Designing a minibinder against a Streptacidiphilus cupin

The surface covered by the binder ran from a short helix and a serine-containing loop across several beta strands of the target, a cupin from Streptacidiphilus. It mixed arginines and histidines with exposed leucine and isoleucine side chains. The binder was a 64-residue helical miniprotein.

Target sequence: MHELPLVAATQLQQARSSSHGRASRLLLHMNMLRTSLIALTKGSVLDEHEAPHAGTLQVLEGKIRLSAESGATLELAAGELAEVPQERHDLLAISDAVVLLTTVTGVSGPEF

Starting binder: QRRRRDYTYEEVLRAALDYLADNGVTDVKEGELNIEAWLAVRGFGEDEIQRVMRMYREAARRAR

Predicted structure:
């Protein structure tokens, strides 16, 4: 069990002390499902290597913008939840922000 | 089936270690939680995550 306000405060402090303004920590891992808490300082960007098979993003604190490679954008504030885009995207912190990202990794050999 | 991307797994591990150093994370177990999240958040697949995590644990063991 995790106390999210405590984890958020700790990761925000870590993000503020880092040069790139980002800190993430794994909270839950069940099979192919992972929940991570991500703290970002205002103006910091987290860019994606690949779109996840499936995922959700919930904003706990602050405001963020998702920007897809297609050019589509979505802004989310504290208390809001969205699906993670199925295409590569960036996560920009509009303010100091904390999000929960839950992802499901694809199985080995994604083309069966 | 392997991903055909710009990075080798060694390059991914180096980037992950740079991230830990930048964030001041020195504890090996805390480093695992940070790196695994960092990989998952960036959309790496399960086989890729497990491979990089094995490499991290091996590197941490050798540094002792």
């Amino acid at each position: 069990m995790h106390e999210l306000p405590l984890v958020a405060a700790t990761q925000l402090q870590q993000a503020r002390s880092s040069s790139h303004g980002r800190a993430s920590r794994l909270l839950l891992h069940m099979n192919m499902l992972r929940t991570s808490l991500i703290a970002l300082t205002k103006g910091s960007v987290l860019d994606e290597h690949e779109a996840p098979h499936a995922g959700t993003l919930q904003v706990l604190e602050g405001k963020i913008r998702l920007s897809a490679e297609s050019g589509a954008t979505l802004e989310l504030a504290a208390g809001e939840l969205a699906e993670v885009p199925q295409e590569r995207h960036d996560l920009l912190a509009i303010s100091d922000a904390v999000v929960l990202l839950t992802t499901v990794t694809g199985v080995s050999g994604p083309e069966f | 089936q392997r991903r055909r991307r710009d990075y080798t797994y060694e390059e991914v591990l180096r980037a992950a270690l740079d991230y830990l150093a930048d964030n001041g994370v020195t504890d090996v177990k805390e480093g695992e939680l940070n790196i695994e999240a960092w990989l998952a958040v960036r959309g790496f697949g399960e086989d890729e995550i497990q491979r990089v995590m094995r490499m991290y644990r091996e590197a941490a063991r050798r540094a002792r």

All structures and effects on binding came from computer modelling, and none was measured. Each mutant was made from and compared with the baseline, meaning the best design up to that point. Substitutions always refer to the binder.

The first mutant was Glu30Asp+Asn34Met+Ile49Phe. Glu30 had formed a salt bridge with target Arg25, Asn34 had hydrogen bonded to target Gln14, and Ile49 had rested against target Arg34. With these substitutions in place, predicted engagement was far worse than for the baseline. The model could not place the mutant reliably, so its contacts were unknown. A shorter acid, a lost amide and a bulky ring were all possible causes.

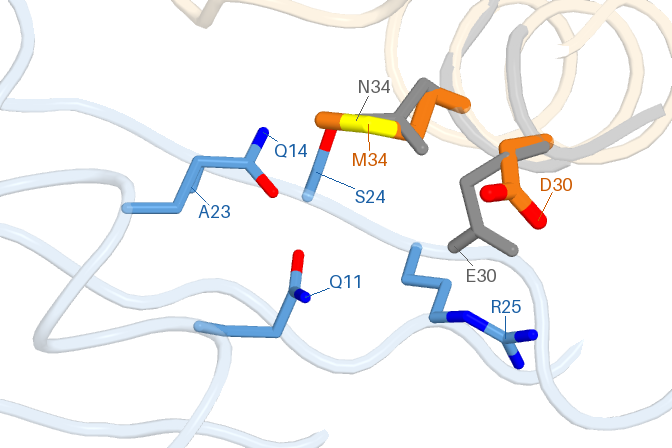
Glu30Asp and Asn34Met overlaid on the earlier pose near target Gln14 and Arg25, with old side chains in gray, new ones in orange and target residues in blue. Each close-up shows one of several predicted models, with close polar atoms joined by dashes; a bond that most other predictions lack is treated as absent in the text.

In Val41Glu+Gly43Lys+Phe44Leu, the valine had sat against target Ile38, Leu46 and Leu101, the glycine had grazed target Glu50, and the phenylalanine had lain on target His49. Judged against the baseline, the mutant conferred greatly diminished predicted binding. No dependable pose emerged. Burying a carboxylate among hydrocarbon side chains is costly, which made Val41Glu a natural suspect.

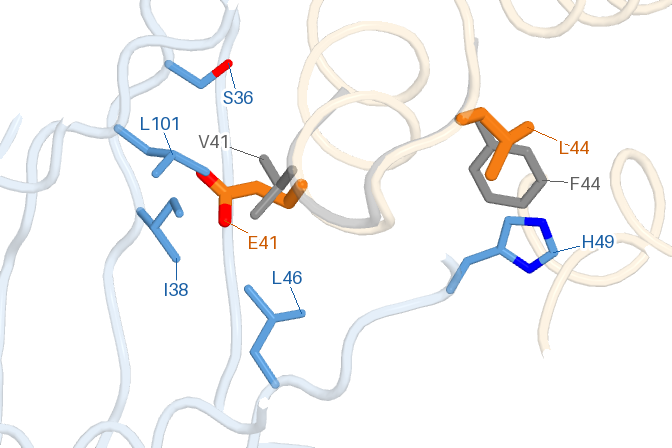
Val41Glu and Phe44Leu overlaid on the earlier pose near target Ile38, Leu46, His49 and Leu101.

Next came Gln1Asn+Arg2Pro+Tyr19Glu. Neither terminal residue had made a lasting contact, while Tyr19, in the first helix, had hydrogen bonded to target Ser24, including its backbone. Due to these substitutions, the modelled interaction was reinforced, and this mutant became the baseline. Glu19 lay against target His20 and Arg22 and formed a salt bridge with the arginine. Binder Asp22 and Asn23 gained hydrogen bonds to target Ser18, although contacts with target Gln14 were lost. Asn1 only brushed target Arg88 and Pro2 stayed clear, so the new charge pair was the likeliest explanation, though it was not tested alone.

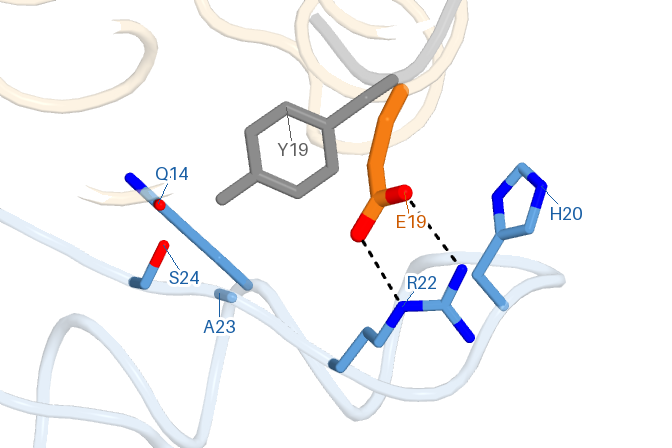
Tyr19Glu beside target His20, Arg22 and Ser24.

Tyr7Leu+Glu19Pro+Glu30Asp replaced a tyrosine that had leaned on and hydrogen bonded to target His49, along with the glutamates paired with target Arg22 and Arg25. This form was predicted to grip the target less tightly. Leu7 made no lasting contact, and Pro19 stayed against target His20 and Arg22 without a salt bridge. Asp30 still paired with target Arg25. The lost interactions at positions 7 and 19 probably mattered, and proline may also have strained the first helix.

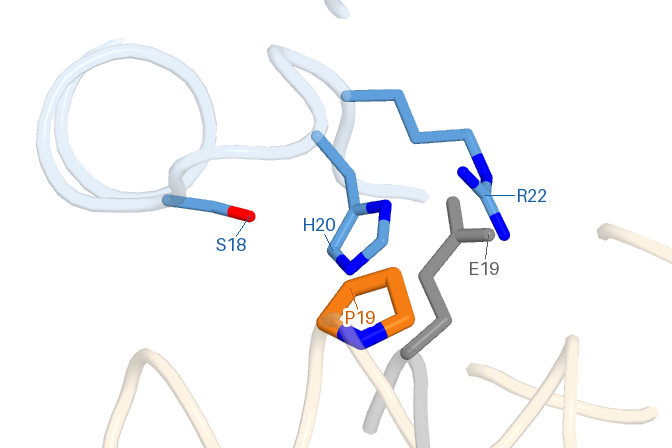
Glu19Pro beside target Ser18, His20 and Arg22.

In Glu30Arg+Glu46Asp+Asp47Phe, Glu30 had paired with target Arg25. On the third helix, Glu46 had paired with target Arg34 and hydrogen bonded to target Thr105, while Asp47 had only skimmed target Ser108. With these changes in place, the target was predicted to be engaged far more poorly. Arg30 lost the salt bridge, Asp46 kept its own but lost target Thr105, and Phe47 found no steady partner. Reversing the charge opposite an arginine and shortening the acid could both have contributed.

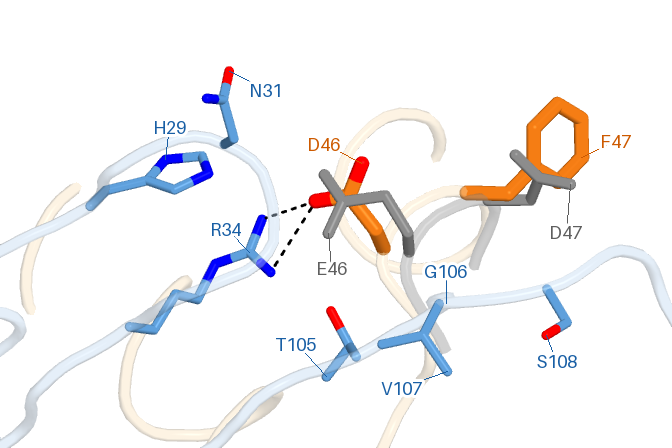
Glu46Asp and Asp47Phe near target Arg34, Thr105 and Ser108.

Asn34Gln+Val41Ser+Phe44Gln changed an asparagine that now only skirted the target near Gln14, the valine on the target's Ile38, Leu46 and Leu101 patch, and the ring on target His49. Relative to the baseline, computed binding was much diminished. Gln34 gained a hydrogen bond to target Gln14, but Ser41 hardly reached the patch and Gln44 left the histidine. Neighboring binder Arg42 also lost its backbone bond to target His49. One added polar contact apparently could not make up for the lost nonpolar packing.

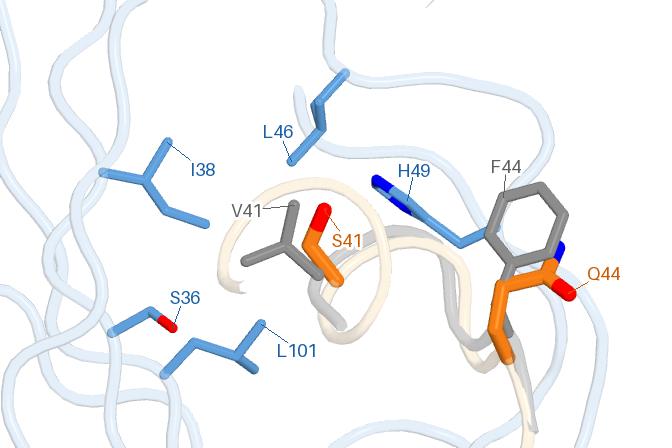
Val41Ser and Phe44Gln near target Ile38, Leu46, His49 and Leu101.

Glu30Gln+Arg42Ala+Ile49Asn altered the partner of target Arg25, the isoleucine on target Arg34, and Arg42. That arginine had rested on target Leu46 and made backbone hydrogen bonds with target His49 and Glu50, while sitting near the like charge of target Arg22. Due to these substitutions, the predicted interaction was severely undermined. The pose was too uncertain to interpret, but any relief of repulsion may have been outweighed by losing a charge pair and side-chain packing.

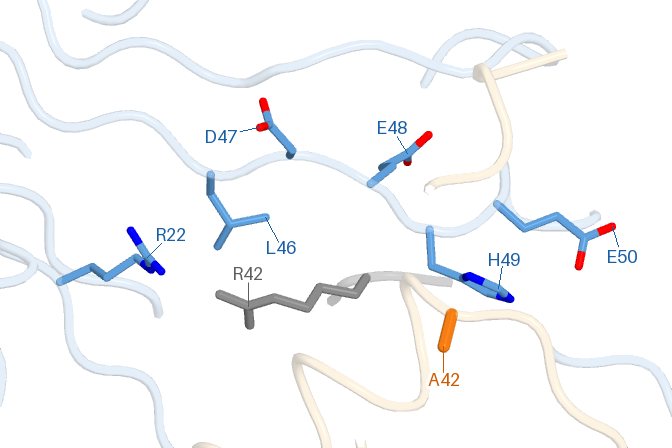
Arg42Ala overlaid on the earlier pose near target Arg22, Leu46, His49 and Glu50.

In Asp22Tyr+Glu36Gln+Ile49Tyr, Asp22 had hydrogen bonded along the target's Ser18, Ser19 and His20 loop. Glu36 had lain against target Leu26, hydrogen bonded to target His29 and paired with target Arg34, which Ile49 also touched. This form was expected to hold the target far less tightly, and it had no credible placement. A small carboxylate suits a loop offering hydroxyls and backbone amides, and tyrosine probably could not copy that arrangement.

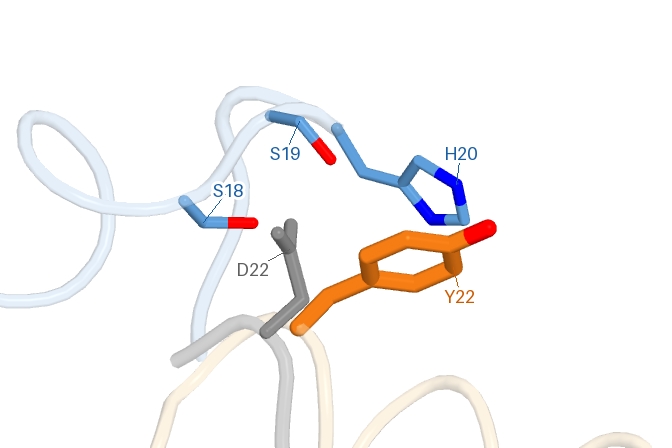
Asp22Tyr beside target Ser18, Ser19 and His20.

Glu36Lys+Arg42Lys+Asp47Val changed the acid between target His29 and Arg34, the arginine on target Leu46, and the aspartate at the fringe near target Ser108. With these in place, modelled engagement fell far below the baseline. Again the binder could not be positioned with confidence. Lys36 would have put a positive charge where target Arg34 had met a negative one, a plausible cause.

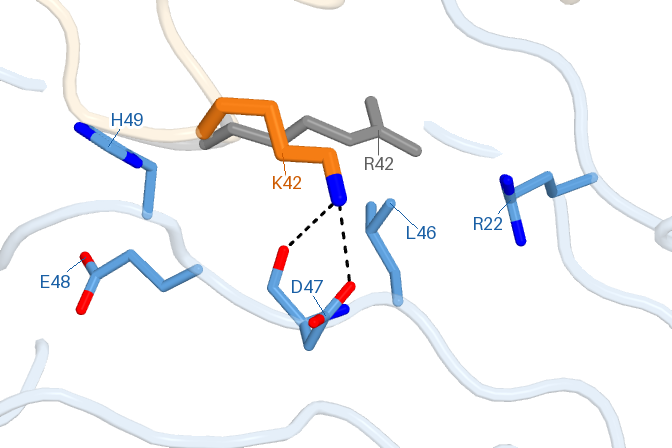
Arg42Lys near target Arg22, Leu46 and His49.

Asp22Glu+Leu33Met+Glu36Gln involved the aspartate on the target's serine loop, the acid at target His29 and Arg34, and a leucine that had packed against target Arg25 and Leu26 and bonded to the latter's backbone. Judged against the baseline, it conferred diminished predicted binding. Met33 preserved the leucine's contacts, but Glu22 kept only a hydrogen bond to target Ser19. Gln36 lost target His29 and traded the salt bridge for a hydrogen bond, and binder Glu30 lost its salt bridge too. This suggested that length mattered at position 22 and charge at position 36.

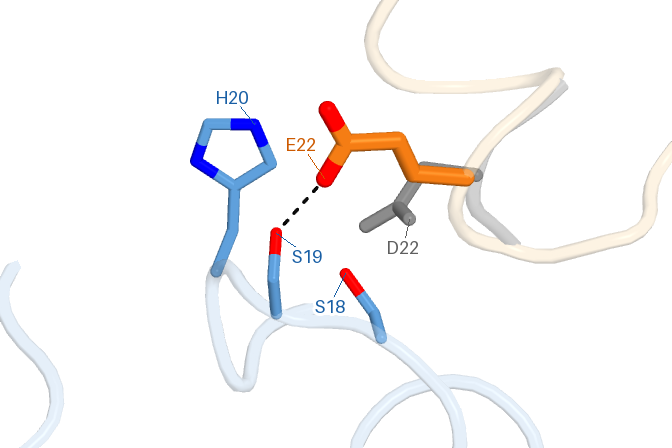
Asp22Glu beside target Ser18, Ser19 and His20.

In Pro2Ala+Arg3Asn+Glu46Asp, Pro2 had no regular partner, Arg3 had lightly touched target His49 and Arg88, and Glu46 had linked target Arg34 and Thr105. Due to these changes, the computed interaction was strongly undermined. Neither Ala2 nor Asn3 held a contact. As in the earlier Asp46 mutant, the salt bridge survived, but the bond to target Thr105 and the packing of binder Glu36 on target Arg34 disappeared. The repeat suggested that aspartate was too short, although the terminal changes may have shared the blame.

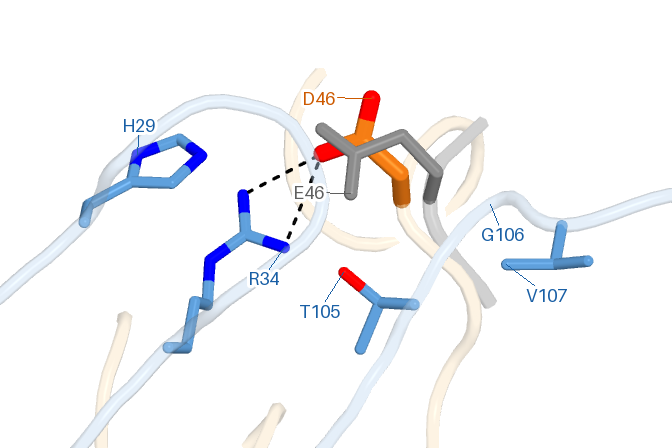
Glu46Asp near target His29, Arg34 and Thr105.

Ala37Gln+Arg42Asn+Asp47Leu replaced an alanine nestled against target Ser24, Arg25 and Leu26, the arginine on target Leu46, and the aspartate near target Ser108. This form was predicted to grip far less tightly, and no trustworthy complex was obtained. Alanine lets a helix lie close to a strand, so glutamine may simply have lacked room.

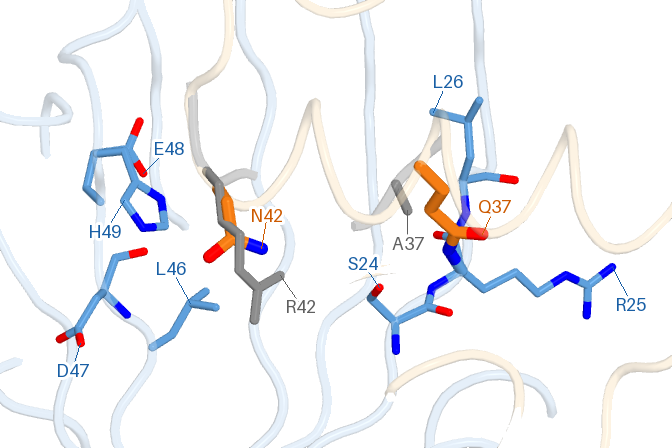
Ala37Gln and Arg42Asn near target Ser24, Arg25, Leu26, Leu46 and His49.

In Gly43His+Ile49Thr+Gln50Thr, the loop glycine had grazed target Glu50, Ile49 had rested on target Arg34, and Gln50 had brushed target His29 and Arg34. With these substitutions in place, expected engagement was much worse, and the pose was unresolved. The modest original contacts did not explain so large a drop. The turn after the second helix may have needed glycine's flexibility.

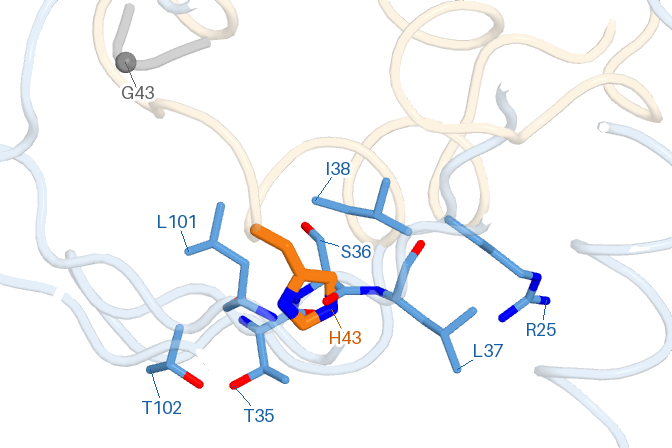
Gly43His overlaid on the earlier pose, with target Ser36, Ile38 and Leu101 drawn.

Glu19Tyr+Asp22Ala+Val25Ile changed the partner of target Arg22, the aspartate on the target's serine loop, and a valine marginally touching target Gln14. Compared with the baseline, predicted binding was greatly diminished. The model offered no firm placement. Removing both carboxylates probably left the first helix with little to hold that loop and the nearby arginine.

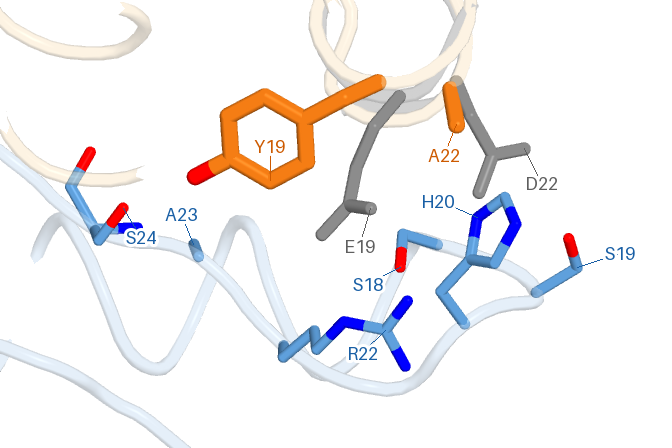
Glu19Tyr and Asp22Ala overlaid on the earlier pose near target Ser18, Ser19, His20 and Arg22.

In Arg4Trp+Leu13Phe+Arg14Gln, Arg4 in the N-terminal tail had just reached target His49, and the two first-helix residues had made no lasting target contact. Due to these substitutions, the predicted interaction was reinforced, and this mutant became the baseline. Trp4 lay against target His49 and made a backbone hydrogen bond to it, while binder Tyr7 stopped packing there. Binder Arg3 gained a backbone bond to the same histidine and salt bridges to target Asp47 and Asp90. The broad indole ring plausibly helped settle the tail onto the target. Phe13 and Gln14 stayed off the interface, though indirect contributions could not be excluded.

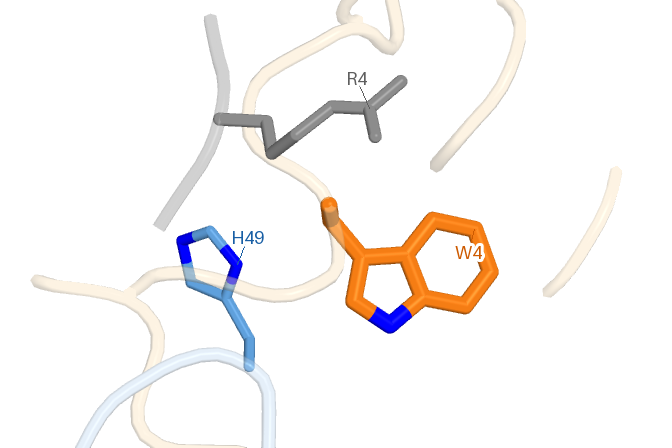
Arg4Trp beside target His49, with the old binder overlaid on the new pose.

Pro2Arg+Trp4Arg+Glu19Tyr restored starting residues at these positions. Pro2 had skimmed target His49 and Glu50, Trp4 had lain on that histidine, and Glu19 had paired with target Arg22. This form was computed to grip the target less tightly. Arg4 found a salt bridge to target Glu50 and Tyr19 regained its bonds to target Ser24, but Arg2 had no steady partner and binder Arg3 lost its hold on target Asp47 and His49. This supported the value of the docked tail and the acid at position 19 without separating them.

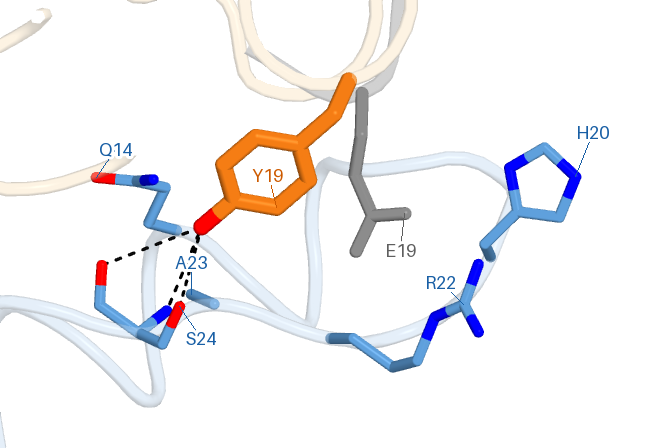
Glu19Tyr near target His20, Arg22 and Ser24.

Arg3Tyr+Ala37Asn+Gly43Asn changed the arginine paired with target Asp47 and Asp90, the alanine against target Ser24 through Leu26, and the glycine near target His49 and Glu50. With these in place, predicted engagement was far worse, and no reliable pose was found. Tyrosine could not have kept the salt bridges, and enlarging either small residue may have added crowding.

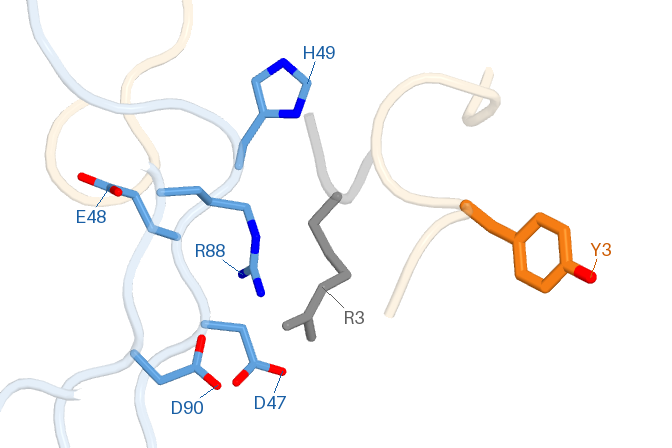
Arg3Tyr overlaid on the earlier pose near target Asp47, His49, Arg88 and Asp90.

The best design overall carried Gln1Asn+Arg2Pro+Arg4Trp+Leu13Phe+Arg14Gln+Tyr19Glu. It had a confidently modelled interface and was predicted to bind far better than the starting design.

Final binder: NPRWRDYTYEEVFQAALDELADNGVTDVKEGELNIEAWLAVRGFGEDEIQRVMRMYREAARRAR

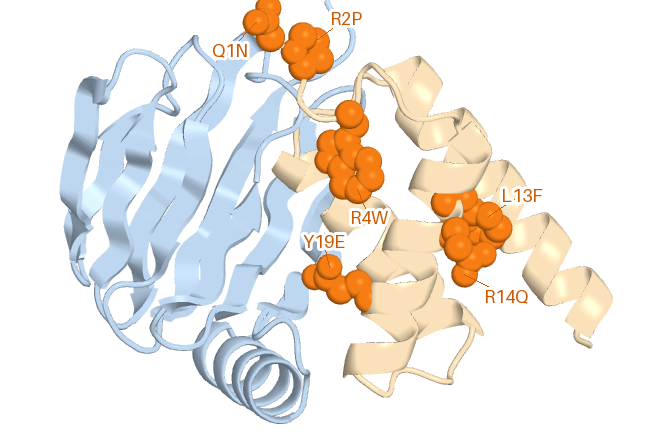
The final complex, with the target in pale blue, the binder in pale orange and side chains that differ from the start as orange spheres.

Since substitutions always came in groups, the preferences at single positions remained inferences. The predictions favored binder acids facing the target's arginines: Glu19 at Arg22, Glu30 at Arg25, and Glu36 and Glu46 at Arg34. Length seemed important, with short Asp22 fitting the target's serine loop and longer Glu46 reaching target Thr105. They also favored nonpolar Val41 on the target's Ile38, Leu46 and Leu101 patch, small Ala37 and a leucine-like residue at 33 against the strand around target Leu26, and Ile49 on target Arg34. Around target His49 they favored aromatic Trp4 and Phe44, backbone hydrogen bonds from Arg3 and Arg42, and a positive charge at position 3 for target Asp47 and Asp90. The changes to avoid, by these predictions, were neutralizing or reversing the interface acids, putting polar groups on the hydrophobic patch, and enlarging Ala37 or Gly43.